The target was the DUF4296 domain-containing protein from Solitalea koreensis.

Target sequence: MFFLWACKNNKIPADIIPKEKMILMMIDMHYADAYFNREIESDSTLARTNALYKFIFKKYKTDSVQFKHSFDYYAENPEILDNIYEAMIDSVVKKQTVLTKLDLLRKKELEKKLDTLMKKHVDSLARKSFTENRVQNRLMKKDSLKKKDSLKKKDNFKKLVL

Starting binder sequence: MEREELLREHSFFLFIDELIERFEDDDDDDSSKNKKLLKKLLKNWLKMSLLLQKLSDSMVKLRL

The two are predicted to dock like this:
């Protein structure tokens, strides 16, 4: 004997959003709420968040009444609601782990670039300093010769006067 | 549509607040199990908010 009603597995009423769909919807809703919490609450911030919720309901072909009814249904069996949240958290953690690895690789590349640029800059300053020291030494030698000639002229003037 | 109606219809925070009030009105001995579940749900809600903020920041930083 085949139990068609048992194969239906209709433990969840037809007007209740399935668990997998609820997980996806609630992640999207939490994402919309995170934008709302970032800014000082205002009429424009609230309107944007509500537009995001309307987009989410349209995306999943449902509405706020069905969502609230489905949420209340799952809340009547707390273990199911707990499992939904754990699946939501697991999904977001997996995404964050990937992004953390990518950010680490990007930081390592930036550190390499900065180290190379710093070495080039230090080498450039060392060459410039060496060139400037050579020019400075030539100028100081020229001034010393001018000072010696000036002192000779002073000594000759004193002899003419006496 | 009025601002209050928009808040009520589309704020996920209000669903959590309604759930908390529903369980807090229950004075039976089973209320301690429901309070433990509500506490866990609130912690998980806060954890999701922090995780999604971190994810959003990472996506902006990596230009994704």
């Amino acid at each position: 004997m085949f139990f068609l009603w048992a194969c239906k597995n209709n433990k969840i009423p037809a007007d209740i959003i399935p668990k997998e769909k609820m997980i996806l919807m609630m992640i999207d809703m939490h994402y919309a709420d995170a934008y709302f919490n970032r800014e000082i609450e205002s009429d424009s911030t609230l309107a944007r968040t509500n537009a995001l919720y309307k987009f989410i309901f349209k995306k999943y072909k449902t509405d706020s009444v069905q969502f609230k009814h489905s949420f209340d249904y799952y809340a009547e069996n707390p273990e199911i609601l707990d499992n939904i949240y754990e699946a939501m958290i697991d999904s977001v953690v997996k995404k964050q782990t990937v992004l953390t690895k990518l950010d680490l690789l990007r930081k390592k590349e930036l550190e390499k670039k900065l180290d190379t640029l710093m070495k080039k800059h230090v080498d450039s300053l060392a060459r410039k300093s060496f060139t400037e020291n050579r020019v400075q030494n030539r100028l100081m030698k020229k001034d010393s010769l001018k000072k010696k000639d000036s002192l000779k002229k002073k000594d000759n003037f004193k002899k003419l006067v006496l | 549509m009025e601002r209050e109606e928009l808040l009520r219809e589309h704020s996920f925070f209000l669903f959590i607040d309604e759930l908390i009030e529903r369980f807090e009105d229950d004075d039976d001995d089973d209320s301690s199990k429901n309070k433990k579940l509500l506490k866990k749900l609130l912690k998980n809600w806060l954890k999701m908010s922090l995780l999604l903020q971190k994810l959003s920041d990472s996506m902006v930083k990596l230009r994704l």

All structures and binding outcomes here were predicted by computer, not measured.

## Candidate 1

Following the substitutions arginine 8 to methionine, lysine 61 to alanine and leucine 62 to proline, the binder was predicted to bind less tightly than the starting design, the initial reference. No reliable pose emerged. Arg8, in helix 1, had lacked a steady partner. In helix 2, Lys61 had paired with target Asp103, and Leu62 had rested against target Leu99, Leu102, Asp103 and Arg106. Proline may have disrupted that helix end.

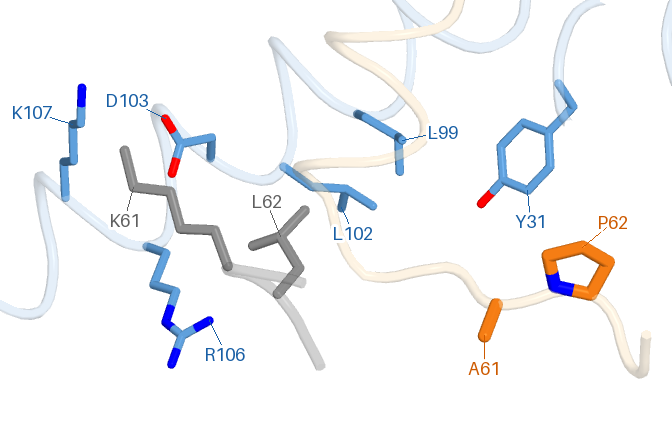
Leucine 62 to proline and lysine 61 to alanine, overlaid on the earlier pose near target Leu99 and Asp103, with old side chains gray, new ones orange and target residues blue. Each close-up shows one of several predicted models, with close polar atoms joined by dashes; the description keeps to bonds found in a majority of the models.

## Candidate 2

Isoleucine 16 to phenylalanine with leucine 52 to phenylalanine amounted to a predicted downgrade, with no dependable pose. Ile16, in helix 1, had only grazed target Tyr85, whereas Leu52, in helix 2, had nestled against target His30, Tyr31 and Val92. A rigid ring may have crowded that site.

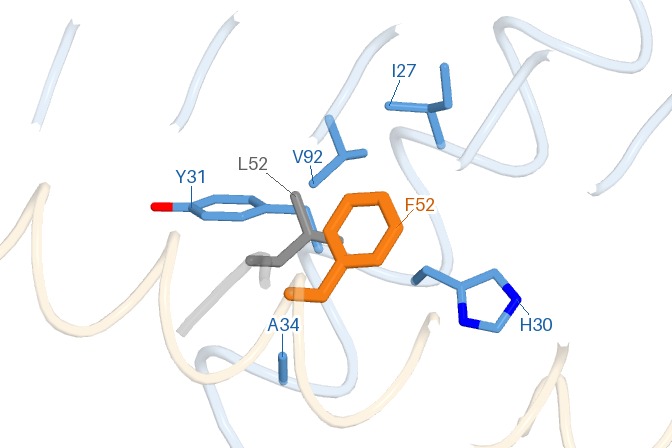
Leucine 52 to phenylalanine beside target His30, Tyr31 and Val92.

## Candidate 3

The model suggested that glutamate 9 to glutamine with leucine 64 to glutamate loosened binding. The binder could not be placed with confidence. Glu9, in helix 1, had merely brushed target Ser64, as the terminal Leu64 had target Leu99, so the contacts did not explain the result.

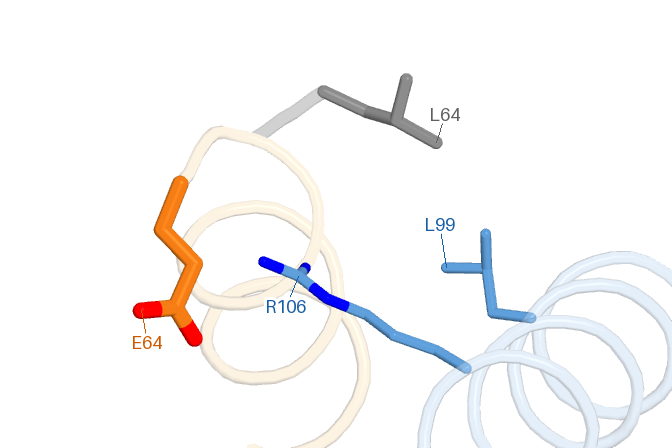
Leucine 64 to glutamate, overlaid on the earlier pose near target Leu99 and Arg106.

## Candidate 4

After phenylalanine 12 to tyrosine and leucine 52 to tyrosine, weaker binding was expected, and the pose was uncertain. Phe12, in helix 1, had occupied a largely hydrophobic site among target Met26, His30, Tyr53, Phe67 and Phe71. Burying a hydroxyl there could have been costly, as could another ring at position 52.

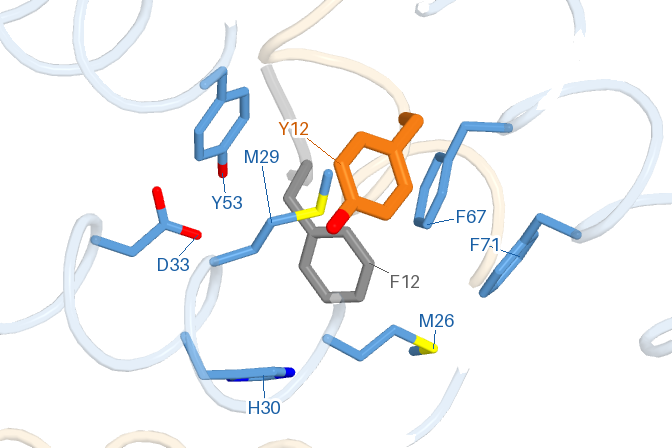
Phenylalanine 12 to tyrosine among target Met26, His30, Tyr53, Phe67 and Phe71.

## Candidate 5

Phenylalanine 13 to histidine, serine 58 to phenylalanine and lysine 61 to histidine together made a computed step down, without a trustworthy pose. Phe13, in helix 1, had leaned on target Asn37. In helix 2, Ser58 had hydrogen-bonded to target Gln96, a role impossible for phenylalanine's side chain. The three effects could not be separated.

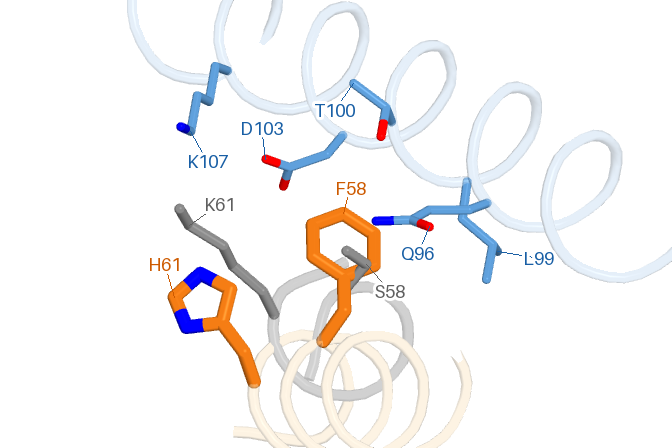
Serine 58 to phenylalanine and lysine 61 to histidine near target Gln96, Leu99 and Asp103.

## Candidate 6

The modeled complex indicated that lysine 54 to glutamine, serine 56 to valine and lysine 61 to alanine, all in helix 2, tightened binding. Ser56 had scarcely reached the target, but Val56 packed against its Tyr31, Ala34 and Tyr35, a surface suited to a nonpolar side chain. Gln54 largely withdrew from target Gln96. Ala61 gave up the salt bridge to target Asp103 but also removed a positive charge near target Lys107. No substitution could be credited alone, and all three entered the new reference.

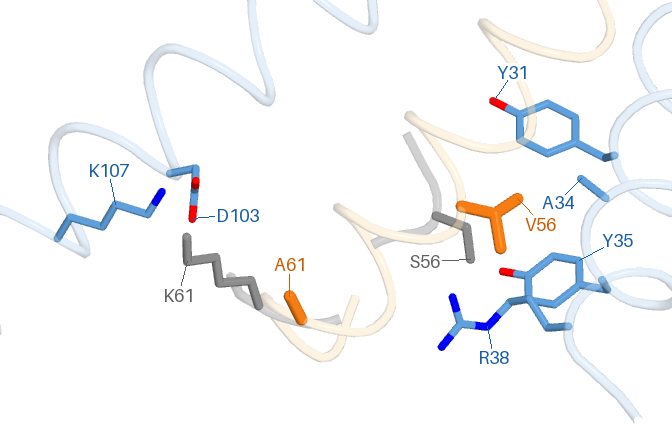
Serine 56 to valine and lysine 61 to alanine, with target Tyr31, Ala34, Tyr35, Asp103 and Lys107.

## Candidate 7

With serine 49 to aspartate and aspartate 57 to valine, predicted binding was far weaker, and no credible pose remained. Both lay in helix 2. Valine could not keep Asp57's salt bridge to target Arg38, and Ser49's place at the edge of target His30 may have been a poor site for a charge.

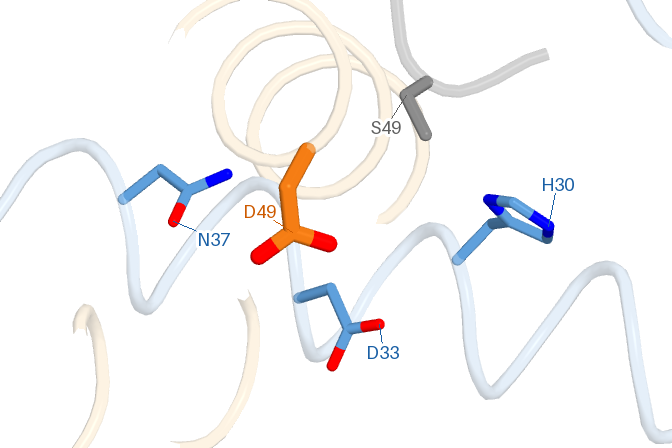
Serine 49 to aspartate, overlaid on the earlier pose near target His30, Asp33 and Asn37.

## Candidate 8

Leucine 52 to alanine was a predicted upgrade. Alanine kept contact with target His30 and Tyr31 while losing target Val92. Nearby, the binder's Ser49 and Gln53 gained hydrogen bonds to target His30 and Asn37 respectively, and its Leu51 reached target Ile89. The smaller side chain probably let helix 2 seat better, consistent with the earlier results for rings here. This candidate became the reference.

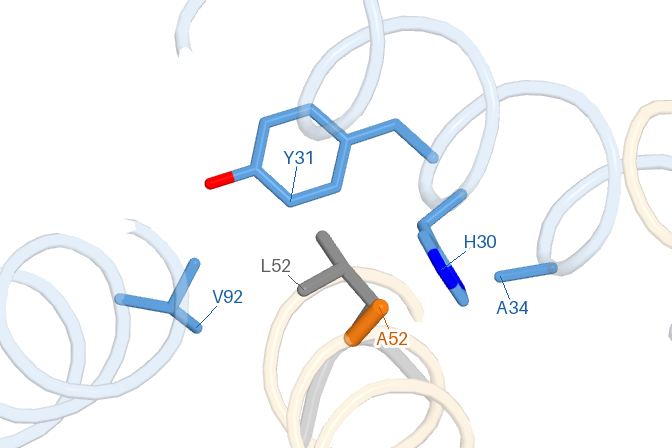
Leucine 52 to alanine beside target His30, Tyr31 and Val92.

## Candidate 9

According to the model, methionine 59 to tryptophan, late in helix 2, weakened binding. Methionine had skimmed target Tyr35 and Leu99, and tryptophan only skimmed Tyr35. The binder's Leu51 and Leu62 lost their packing on target Ile89 and Asp103, suggesting that the added bulk disturbed the helix without burying much surface.

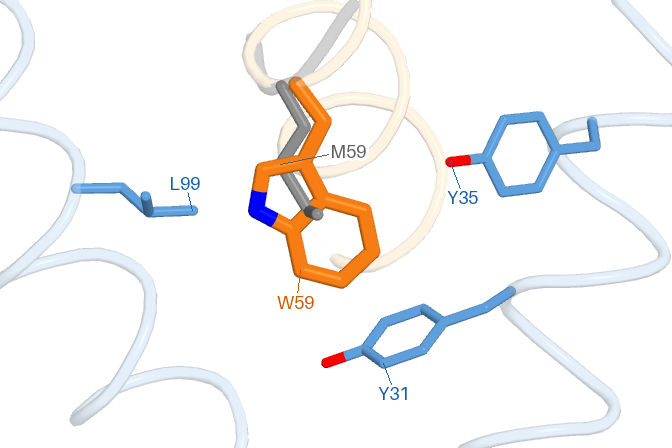
Methionine 59 to tryptophan near target Tyr31, Tyr35 and Leu99.

## Candidate 10

Following leucine 6 to isoleucine and leucine 19 to asparagine, the binder was expected to bind about as tightly as the reference, which was retained. Leu6, in the opening loop, had contacted target Leu46 and Asn50, and Leu19, in helix 1, target Ala75. Neither replacement found a steady partner. The pose shifted, however, and new packing, including the binder's Phe15 on target Ala75, perhaps compensated.

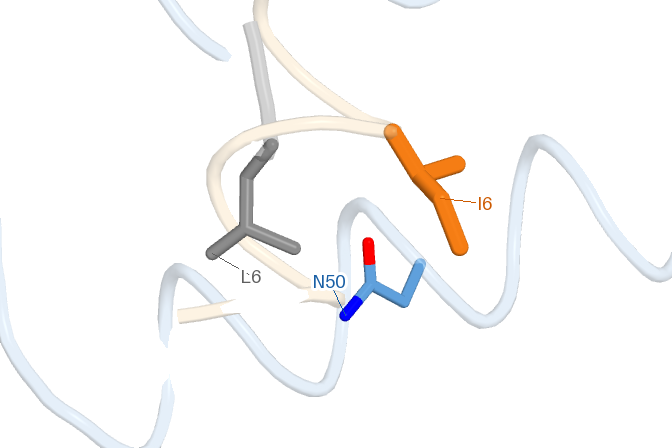
Leucine 6 to isoleucine near target Asn50, with the earlier binder overlaid on the new pose.

## Candidate 11

Glutamate 18 to tyrosine with leucine 55 to aspartate was roughly neutral for predicted binding, so the reference stood. In a shifted pose, Tyr18 in helix 1 traded a salt bridge with target Lys68 for packing on target Ala75 and Leu81 and a hydrogen bond to the Ala75 backbone. Asp55, in helix 2, hydrogen-bonded to target Tyr31 but lost leucine's contacts with target Lys95, Gln96 and Leu99. Gains and losses may have canceled.

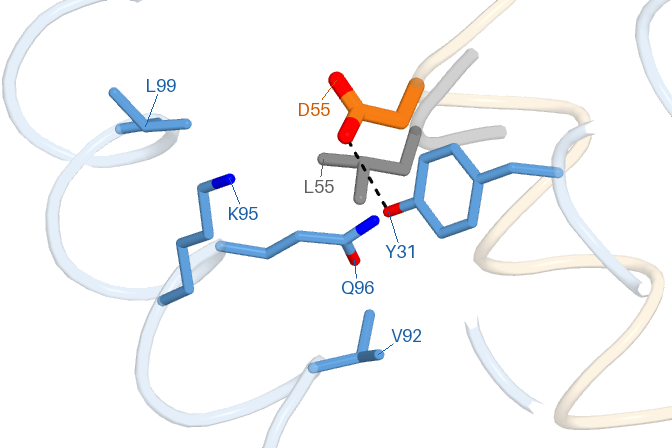
Leucine 55 to aspartate near target Tyr31, Lys95, Gln96 and Leu99.

## Candidate 12

The computed complex suggested that serine 49 to methionine with glutamine 53 to asparagine loosened binding. Met49 could not reproduce serine's hydrogen bond to target His30. Asn53, one carbon shorter than glutamine, lost the hydrogen bonds to target Asn37 and the Ala34 backbone. This stretch of helix 2 apparently needed polar groups with the proper reach.

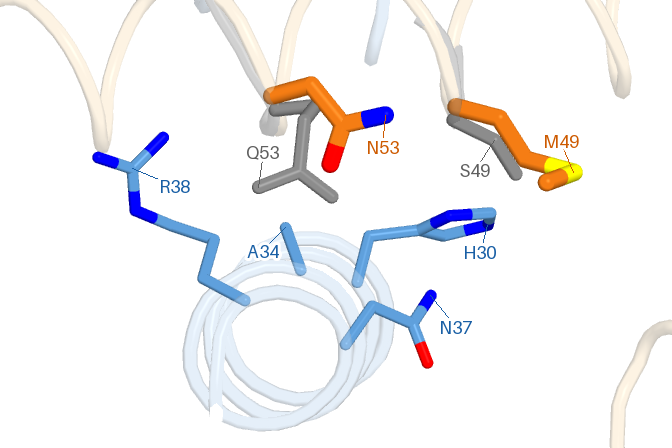
Serine 49 to methionine and glutamine 53 to asparagine near target His30, Ala34 and Asn37.

## Candidate 13

After methionine 48 to glutamine, predicted binding was weaker. From the middle of helix 2, methionine had filled a pocket formed by target Ile27, His30, Tyr85, Met88, Ile89 and Val92. Glutamine, similar in length but polar, lost Ile27, Ile89 and Val92. Its amide was probably ill suited to these aliphatic walls.

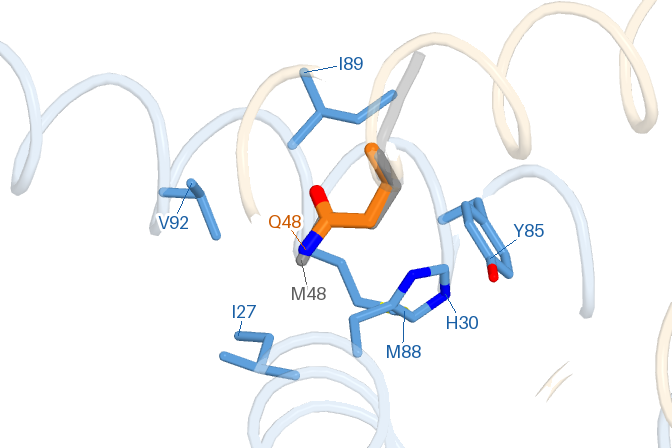
Methionine 48 to glutamine among target Ile27, His30, Tyr85, Met88, Ile89 and Val92.

## Candidate 14

Arginine 3 to methionine with leucine 55 to glutamate was a modeled downgrade. In the opening loop, Met3 exchanged a salt bridge with target Glu41 for packing on target Phe57 and Ser64. Glu55 hydrogen-bonded to target Tyr31 and Gln96 but lost target Lys95 and Leu99. Because aspartate 55 had appeared in a neutral candidate, the acidic side chain alone could not be blamed.

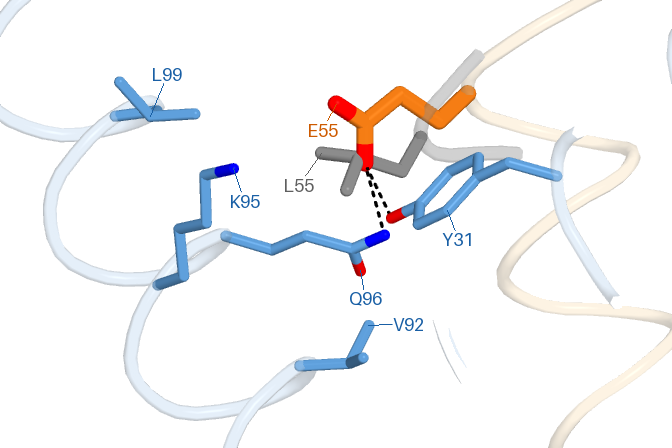
Leucine 55 to glutamate near target Tyr31, Lys95, Gln96 and Leu99.

## Candidate 15

The model indicated that arginine 22 to isoleucine, methionine 48 to phenylalanine and alanine 52 to lysine greatly loosened binding. No convincing pose was found. Arg22, in helix 1, had been marginal to the interface. More plausibly, phenylalanine fitted the Met48 pocket poorly, or lysine forced bulk and charge against target His30 and Tyr31.

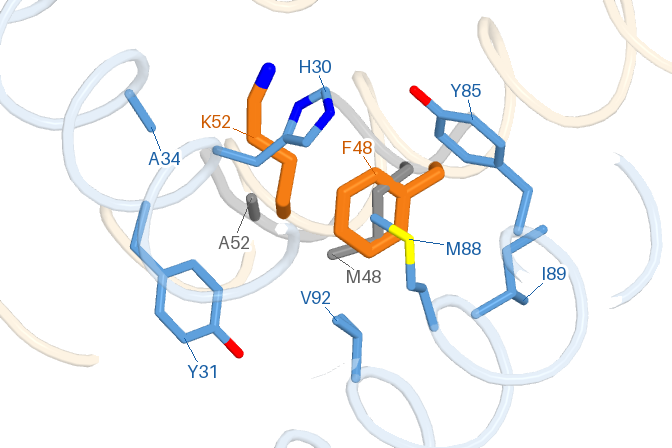
Methionine 48 to phenylalanine and alanine 52 to lysine near target His30, Tyr31, Tyr85 and Met88.

## Candidate 16

Following leucine 7 to threonine and arginine 8 to methionine, the binder was predicted to bind far more tightly. Thr7, in the opening loop, left target Leu46 and only grazed target Asp33 and Tyr53. Where arginine had found no steady partner, Met8 packed among target Met26, Met29, His30 and Phe71, its backbone hydrogen-bonding to target Asp33 and Tyr53. The pose shifted, with Met8 taking much of the site once held by the binder's Phe12, which now lay against target Tyr85.

A flexible, nonpolar side chain plausibly suited this pocket. Yet Met8 had also appeared in the weaker candidate 1, so its value apparently depended on the accompanying substitutions. Both changes were kept.

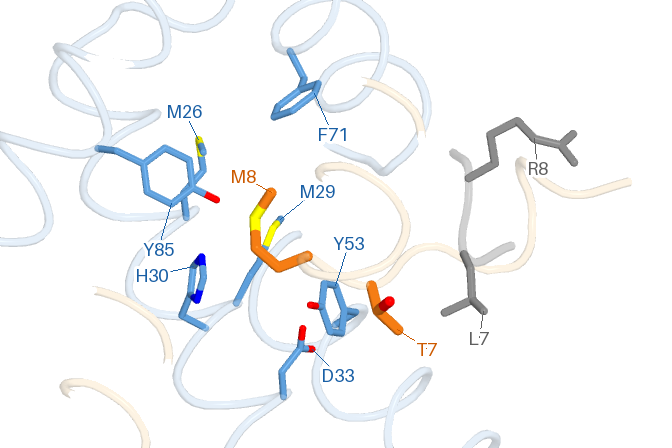
Arginine 8 to methionine and leucine 7 to threonine near target Met26, Met29, His30 and Phe71, with the earlier binder overlaid on the new pose.

## What the predictions favored

Candidate 16 was the best design overall, carrying Thr7, Met8, Ala52, Gln54, Val56 and Ala61. Its predicted binding far exceeded that of the start, and its interface was modeled with confidence.

Final binder sequence: MEREELTMEHSFFLFIDELIERFEDDDDDDSSKNKKLLKKLLKNWLKMSLLAQQLVDSMVALRL

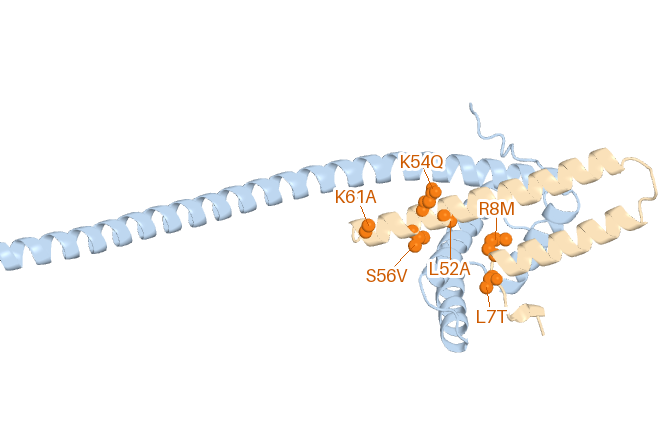
The final complex, with the target pale blue, the binder pale orange and the substituted side chains as orange spheres.

The predictions favored flexible, nonpolar side chains in two target pockets: Met8 beside target Met26, Met29 and Phe71, and Met48 beside target Ile27, Met88, Ile89 and Val92. They preferred a small residue at binder position 52, against target His30 and Tyr31, and were consistent with a compact hydrophobe at 56. Polar support came from the binder's Gln53, reaching target Ala34 and Asn37, and from salt bridges joining its Asp57 to target Arg38 and its Lys40, never varied, to target Asp82 and Glu86.

The clearest things to avoid, each tested alone, were a polar amide at position 48 and tryptophan at 59. Large residues at 52, replacement of Ser49, Gln53 or Asp57, and proline at 62 were also disfavored in the predictions, though only in combination with other substitutions.